Biochemist: The target is the HicB-like antitoxin of toxin-antitoxin system domain-containing protein: MVYPAILEPNGVGGYTARFSDVPEAITEGATREEALANAADALEVALLGRMKDGQDIPPASKGETLVAIPAQAAAKLAFYQAFRASGLSRAALARKIDRDEAEVRRMLDPYHATKLINLDEAMHALGMRLVVSSEVA

The starting nanobody, numbered sequentially, is: DVQLVESGGGLVQPGGSLRLSCVASGFDFRFYLMGWVRQAPGKGLEWVSEIFFRGFTKYADSVKGRFAISRDNAKNTLYLQMNRLKPEDTAVYYCARGERPGFKIDYAGQGTQVTVSS

Structural biologist: All the structures and effects on binding we discuss are computed predictions, with no laboratory measurement behind them.

Biochemist: The first trial makes the binder edits L33V in CDR1 and R100Y in CDR3. What happens?

Structural biologist: It ranks far higher than the start and becomes the reference, the design we edit next. Val33 keeps leucine's contact with target Val45. Tyr100 trades arginine's salt bridge to target Asp53 for a hydrogen bond to the target's Glu24 backbone and packing against Glu24, Val45 and Ala46. Covering that nonpolar helix surface may help, though neither edit is isolated.

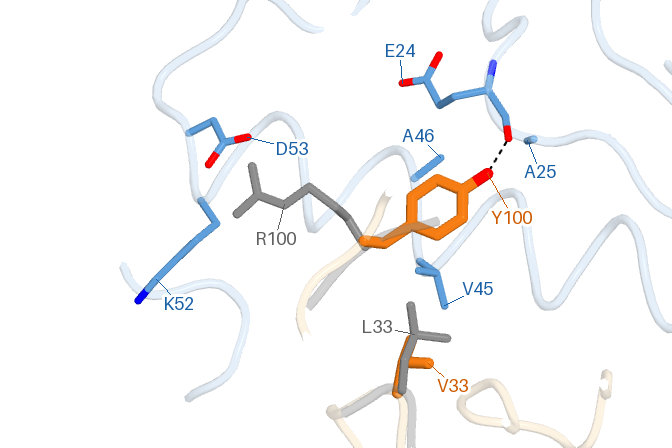
R100Y and L33V, old side chains gray and new ones orange, with target Glu24, Val45, Ala46 and Asp53 in blue. In every panel, a dashed line is a polar contact in that particular model; the text follows the consensus of the predictions, so the two can differ.

Biochemist: What about D28L in CDR1 with F53A in CDR2?

Structural biologist: Predicted binding is far weaker, with no reliable placement on the target. Binder Asp28 only grazes target Tyr111 and Ala113, whereas Phe53 lies against the target helix at Glu44 and Val45. Losing that ring is the likelier cause.

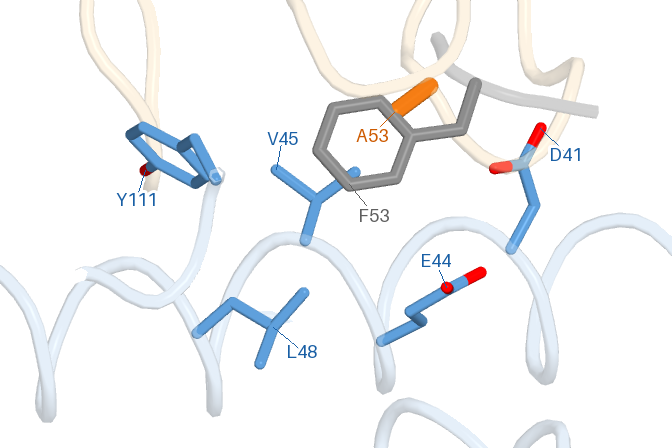
F53A overlaid on the reference pose, near target Asp41, Glu44 and Val45.

Biochemist: And V33Y alone?

Structural biologist: It scores far below the reference. Binder Val33 touches target Val45, and with tyrosine the binding position becomes uncertain. There is probably too little room for a ring.

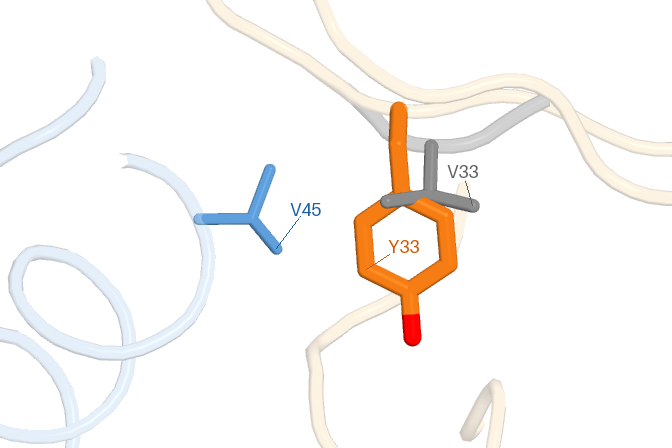
V33Y beside target Val45.

Biochemist: How does F53I fare?

Structural biologist: It ranks about level, so Phe53 stays. Isoleucine keeps the binder's backbone hydrogen bond to target Asp41 and the packing against Glu44 and Val45, while binder Phe31 gains contact with target His112 and Ala113. Aromaticity seems dispensable here.

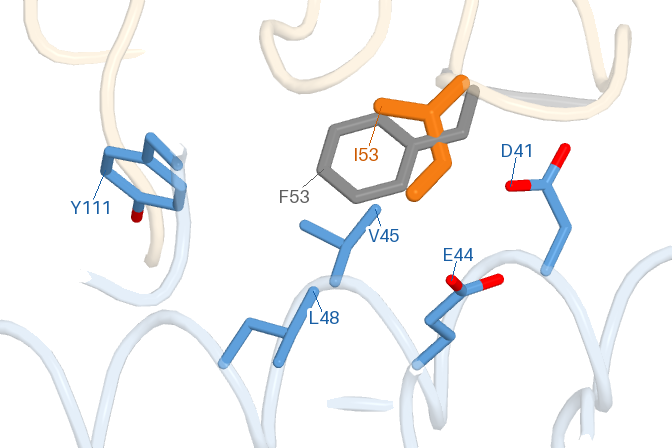
F53I with target Asp41, Glu44 and Val45.

Biochemist: Suppose Y32M, in CDR1, comes with F53Y?

Structural biologist: That ranks far lower and yields no dependable complex. Methionine replaces the binder ring resting on target Tyr111, and Tyr53 adds a hydroxyl to the ring beside target Val45. Burying a polar group can be costly, but either edit could be responsible.

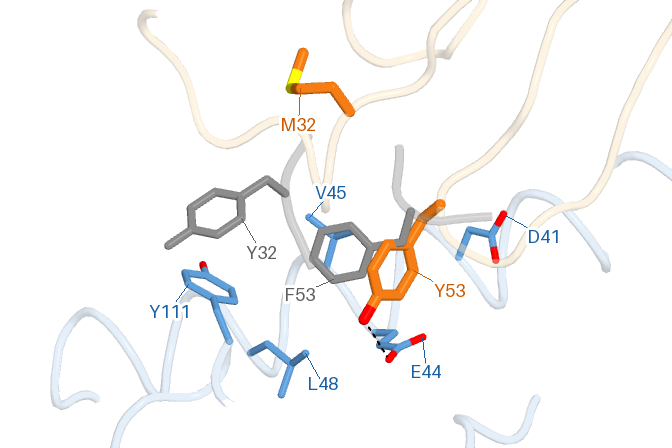
F53Y and Y32M with target Glu44, Val45 and Tyr111.

Biochemist: What do V33I and F53L do together?

Structural biologist: Predicted binding is weaker. Binder Ile33 still meets target Val45, Leu53 keeps phenylalanine's partners, and Phe31 adds target Ala113. The contacts don't explain the drop.

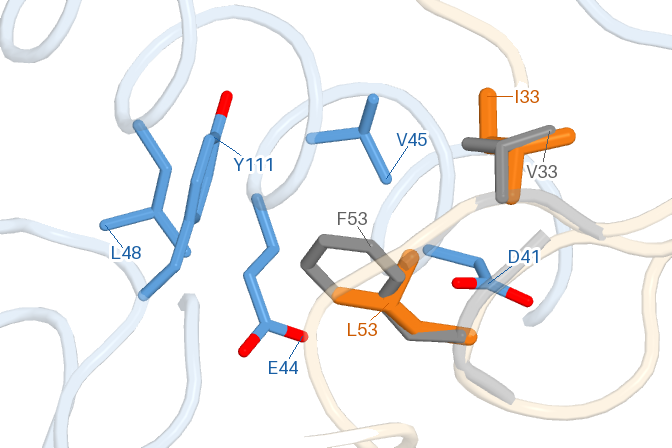
F53L and V33I with target Asp41, Glu44 and Val45.

Biochemist: What about R30Y in CDR1?

Structural biologist: It scores far above the reference and replaces it. Binder Arg30 merely brushes target Ala113, while Tyr30 lies against target Glu44 and hydrogen-bonds to it. Binder Asp28 gains a hydrogen bond to the target's Ala113 backbone, and Phe31 reaches target Leu48 and Ala113, suggesting the whole loop seats better.

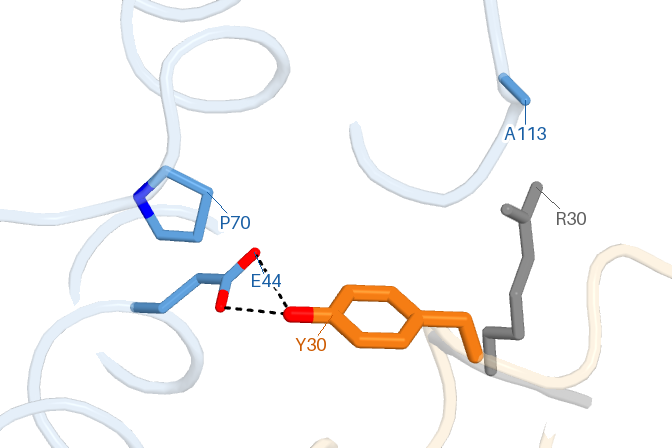
R30Y with target Glu44, Pro70 and Ala113.

Biochemist: How does D28P compare?

Structural biologist: It ranks lower. Proline cannot make aspartate's hydrogen bond to target Ala113 and only skims Tyr111. Binder Phe31 loses its packing with Ala113, as do Tyr32 and Glu99 with Tyr111, so the hold on this target loop apparently loosens.

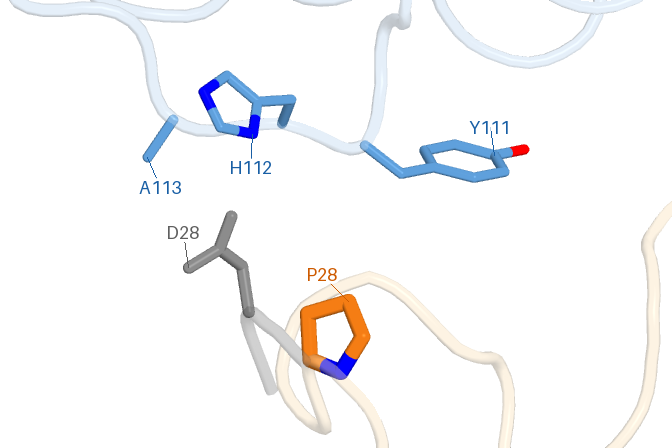
D28P with target Tyr111, His112 and Ala113.

Biochemist: And F53R with F56S, both in CDR2?

Structural biologist: Predicted binding is far weaker, and no clear docking emerges. In the reference, binder Phe53 covers target Glu44 and Val45, and Phe56 covers target Thr27, Asn38 and Asp41. Polar replacements probably undo that packing, though this trial cannot apportion the loss.

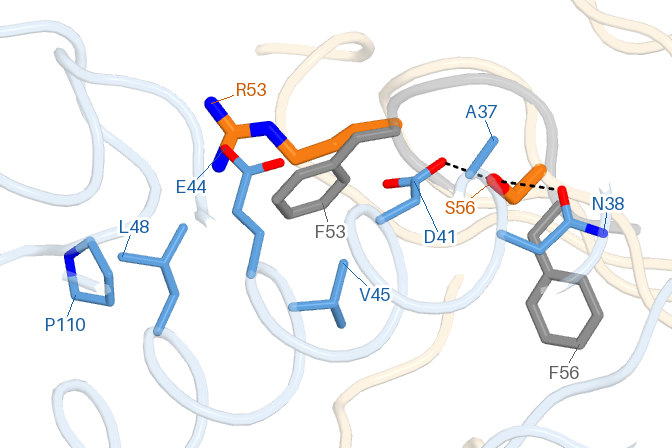
F56S and F53R with target Asn38, Asp41, Glu44 and Val45.

Biochemist: What comes of Y32F with R54K?

Structural biologist: The pair scores below the reference. Binder Phe32 still touches target Tyr111, though binder Glu99 stops packing there. In CDR2, Lys54 retains target Asp41 but loses arginine's salt bridge to Glu44, hydrogen bond to the Ala40 backbone and contact with Pro70. Charge alone may not replace arginine's broad, hydrogen-bonding tip.

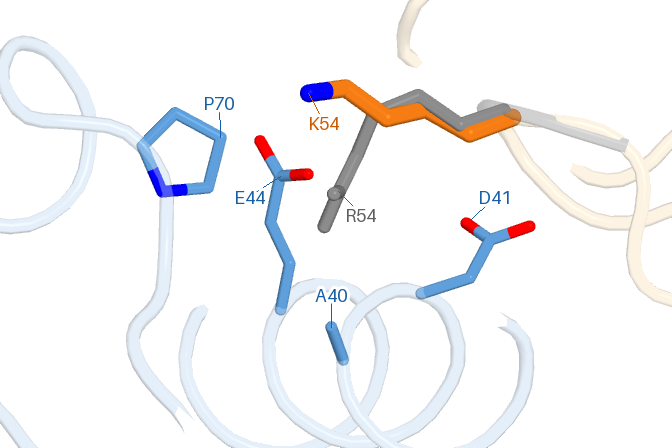
R54K with target Ala40, Asp41, Glu44 and Pro70.

Biochemist: How about Y30F plus R54G?

Structural biologist: It ranks far lower, without a trustworthy pose. Both edits remove polar groups that engage target Glu44, and glycine also makes the binder loop more flexible. Their effects can't be separated.

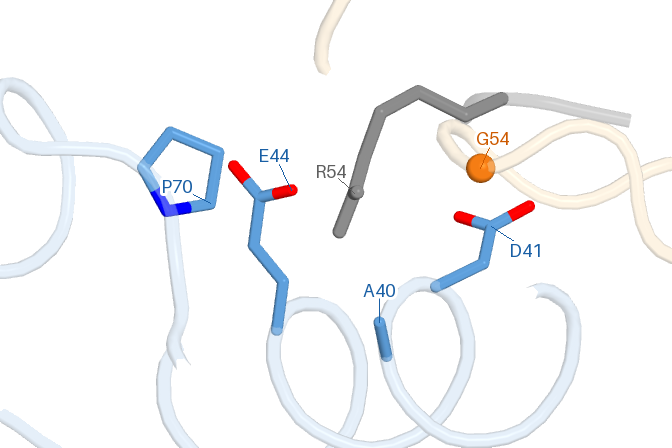
R54G overlaid on the reference pose, near target Ala40, Asp41, Glu44 and Pro70.

Biochemist: And R54F by itself?

Structural biologist: Predicted binding is far weaker, and the binder's placement is unresolved. Phenylalanine offers bulk but cannot reproduce arginine's bonds to target Ala40 and Glu44, which suggests those polar links matter.

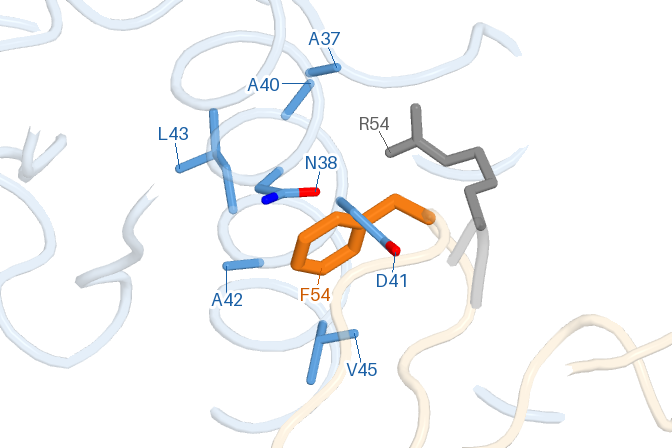
R54F overlaid on the reference pose, near target Ala40 and Asp41.

Biochemist: What happens with Y32N and G55N?

Structural biologist: This trial ranks higher and becomes the reference. In CDR2, Asn55 keeps glycine's backbone bond to target Asp41 and adds hydrogen bonds to target Asn38 and the Ala37 backbone. Binder Phe31 gains target Gln72, and Phe56 gains target Ala42. Meanwhile, binder Asn32 has no steady partner, Glu99 loses packing with target Tyr111, and Tyr100 loses its bond to target Glu24. The new helix contacts plausibly outweigh those losses, but neither edit is tested alone.

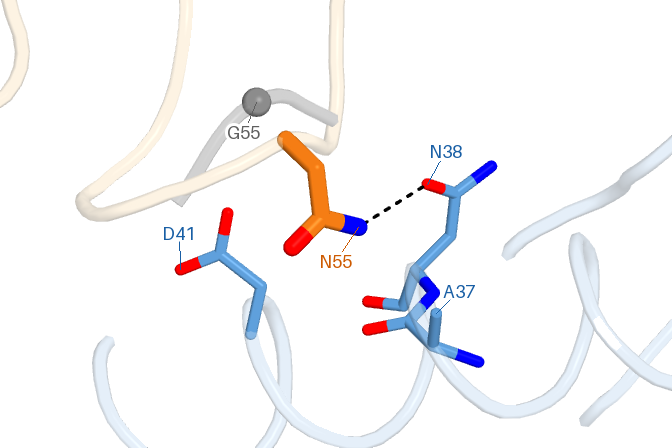
G55N with target Ala37, Asn38 and Asp41.

Biochemist: What about two lysines, D28K and F53K?

Structural biologist: The variant scores far below the reference and has no convincing pose. One edit removes the binder carboxylate bonded to target Ala113. The other puts charge where phenylalanine meets target Val45 and Leu48, probably a poor match despite nearby Glu44.

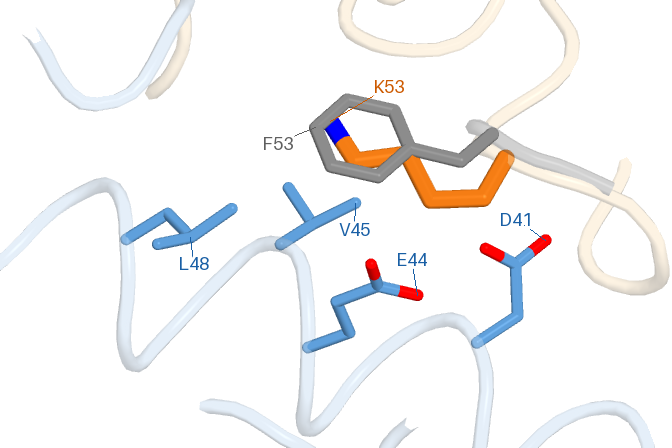
F53K overlaid on the reference pose, near target Glu44, Val45 and Leu48.

Biochemist: How does F56S do alone?

Structural biologist: It ranks far lower, so this edit suffices to unsettle the modelled complex. Binder Phe56 spreads over target Thr27, Asn38, Asp41 and Ala42, a surface serine is presumably too small to cover.

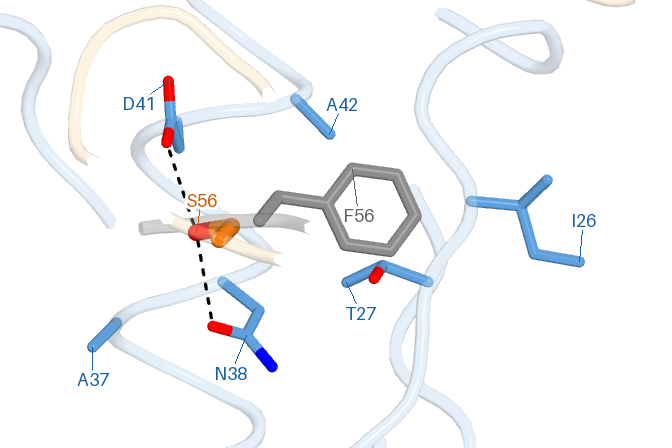
F56S with target Thr27, Asn38, Asp41 and Ala42.

Biochemist: And F53R with N55G?

Structural biologist: Predicted binding is far weaker, with the docking in doubt. Glycine removes the side chain bonded to target Ala37 and Asn38, but earlier references dock without it. That casts more suspicion on binder Arg53, a charge facing target Val45 and Leu48.

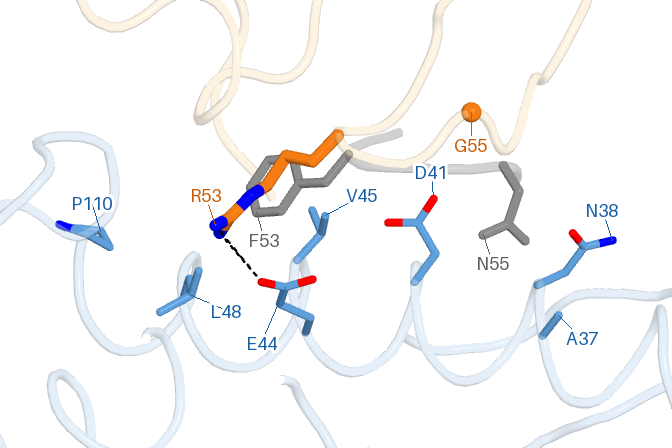
F53R and N55G with target Ala37, Asn38, Val45 and Leu48.

Biochemist: What of V33W with R54Y?

Structural biologist: It scores far below the reference and can't be placed reliably. Binder Val33 now only brushes target Val45, yet tryptophan may crowd that space, while Tyr54 cannot form the salt bridge to target Glu44. Both readings fit the earlier single edits.

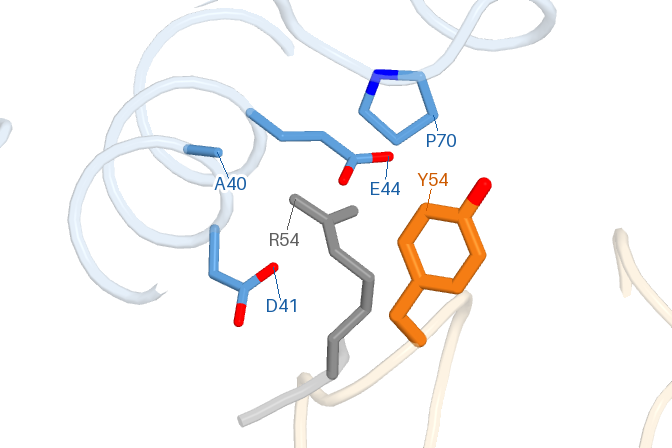
R54Y with target Ala40, Asp41, Glu44 and Pro70.

Biochemist: And N55K with Y100L?

Structural biologist: It ranks far lower. Binder Lys55 keeps only the backbone bond to target Asp41, and Arg54 loses target Pro70. Binder Leu100 retains target Val45, exchanges Ala46 for Gly49 and bonds through its backbone to Tyr111. Losing asparagine's hydrogen bonds, tyrosine's broad face, or both could explain it.

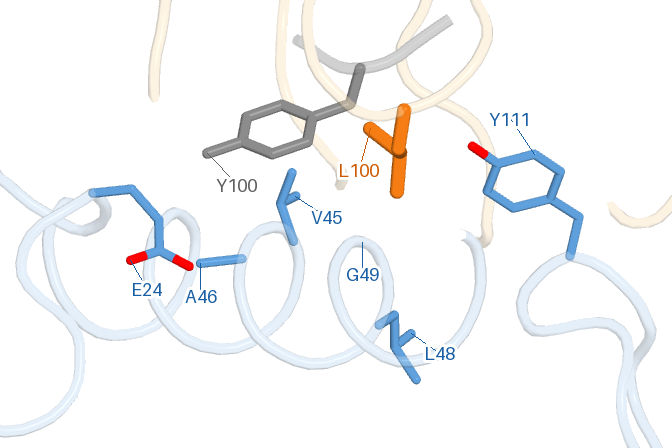
Y100L with target Val45, Ala46, Gly49 and Tyr111.

Biochemist: Which design ranks highest overall?

Structural biologist: The one carrying R30Y, Y32N, L33V, G55N and R100Y. It scores far above the start, with a confidently predicted interface: DVQLVESGGGLVQPGGSLRLSCVASGFDFYFNVMGWVRQAPGKGLEWVSEIFFRNFTKYADSVKGRFAISRDNAKNTLYLQMNRLKPEDTAVYYCARGEYPGFKIDYAGQGTQVTVSS

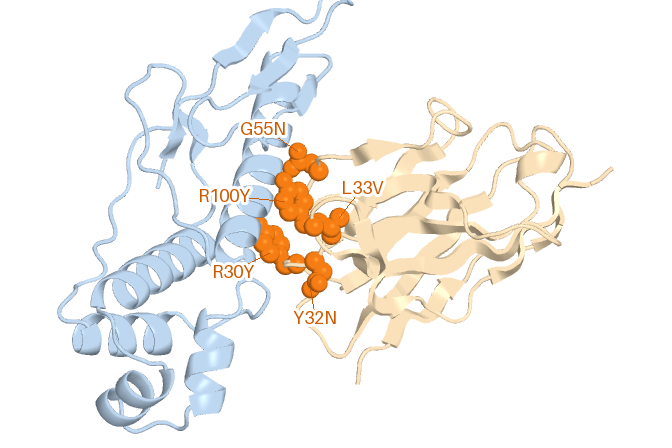
The final complex, target pale blue and binder pale orange, with side chains changed from the start as orange spheres.

Biochemist: So what does this target want from a binder?

Structural biologist: The predictions favor a CDR2 whose backbone hydrogen-bonds to target Asp41 while its side chains grip the surrounding helix. On the binder, that means Phe52 and Phe56 for packing, phenylalanine or isoleucine at 53, Arg54 reaching target Ala40 and Glu44, and probably Asn55 for target Ala37 and Asn38. In CDR1, they favor Tyr30 against target Glu44, with Asp28 and Phe31 holding the target loop around Ala113. Binder Val33 and Tyr100 are favored as a pair near target Val45.

They argue against proline at binder position 28, large rings at 33, replacing Arg54 and shrinking Phe56 to serine. Charge at 53 also looks unfavorable, although that evidence comes only from paired edits.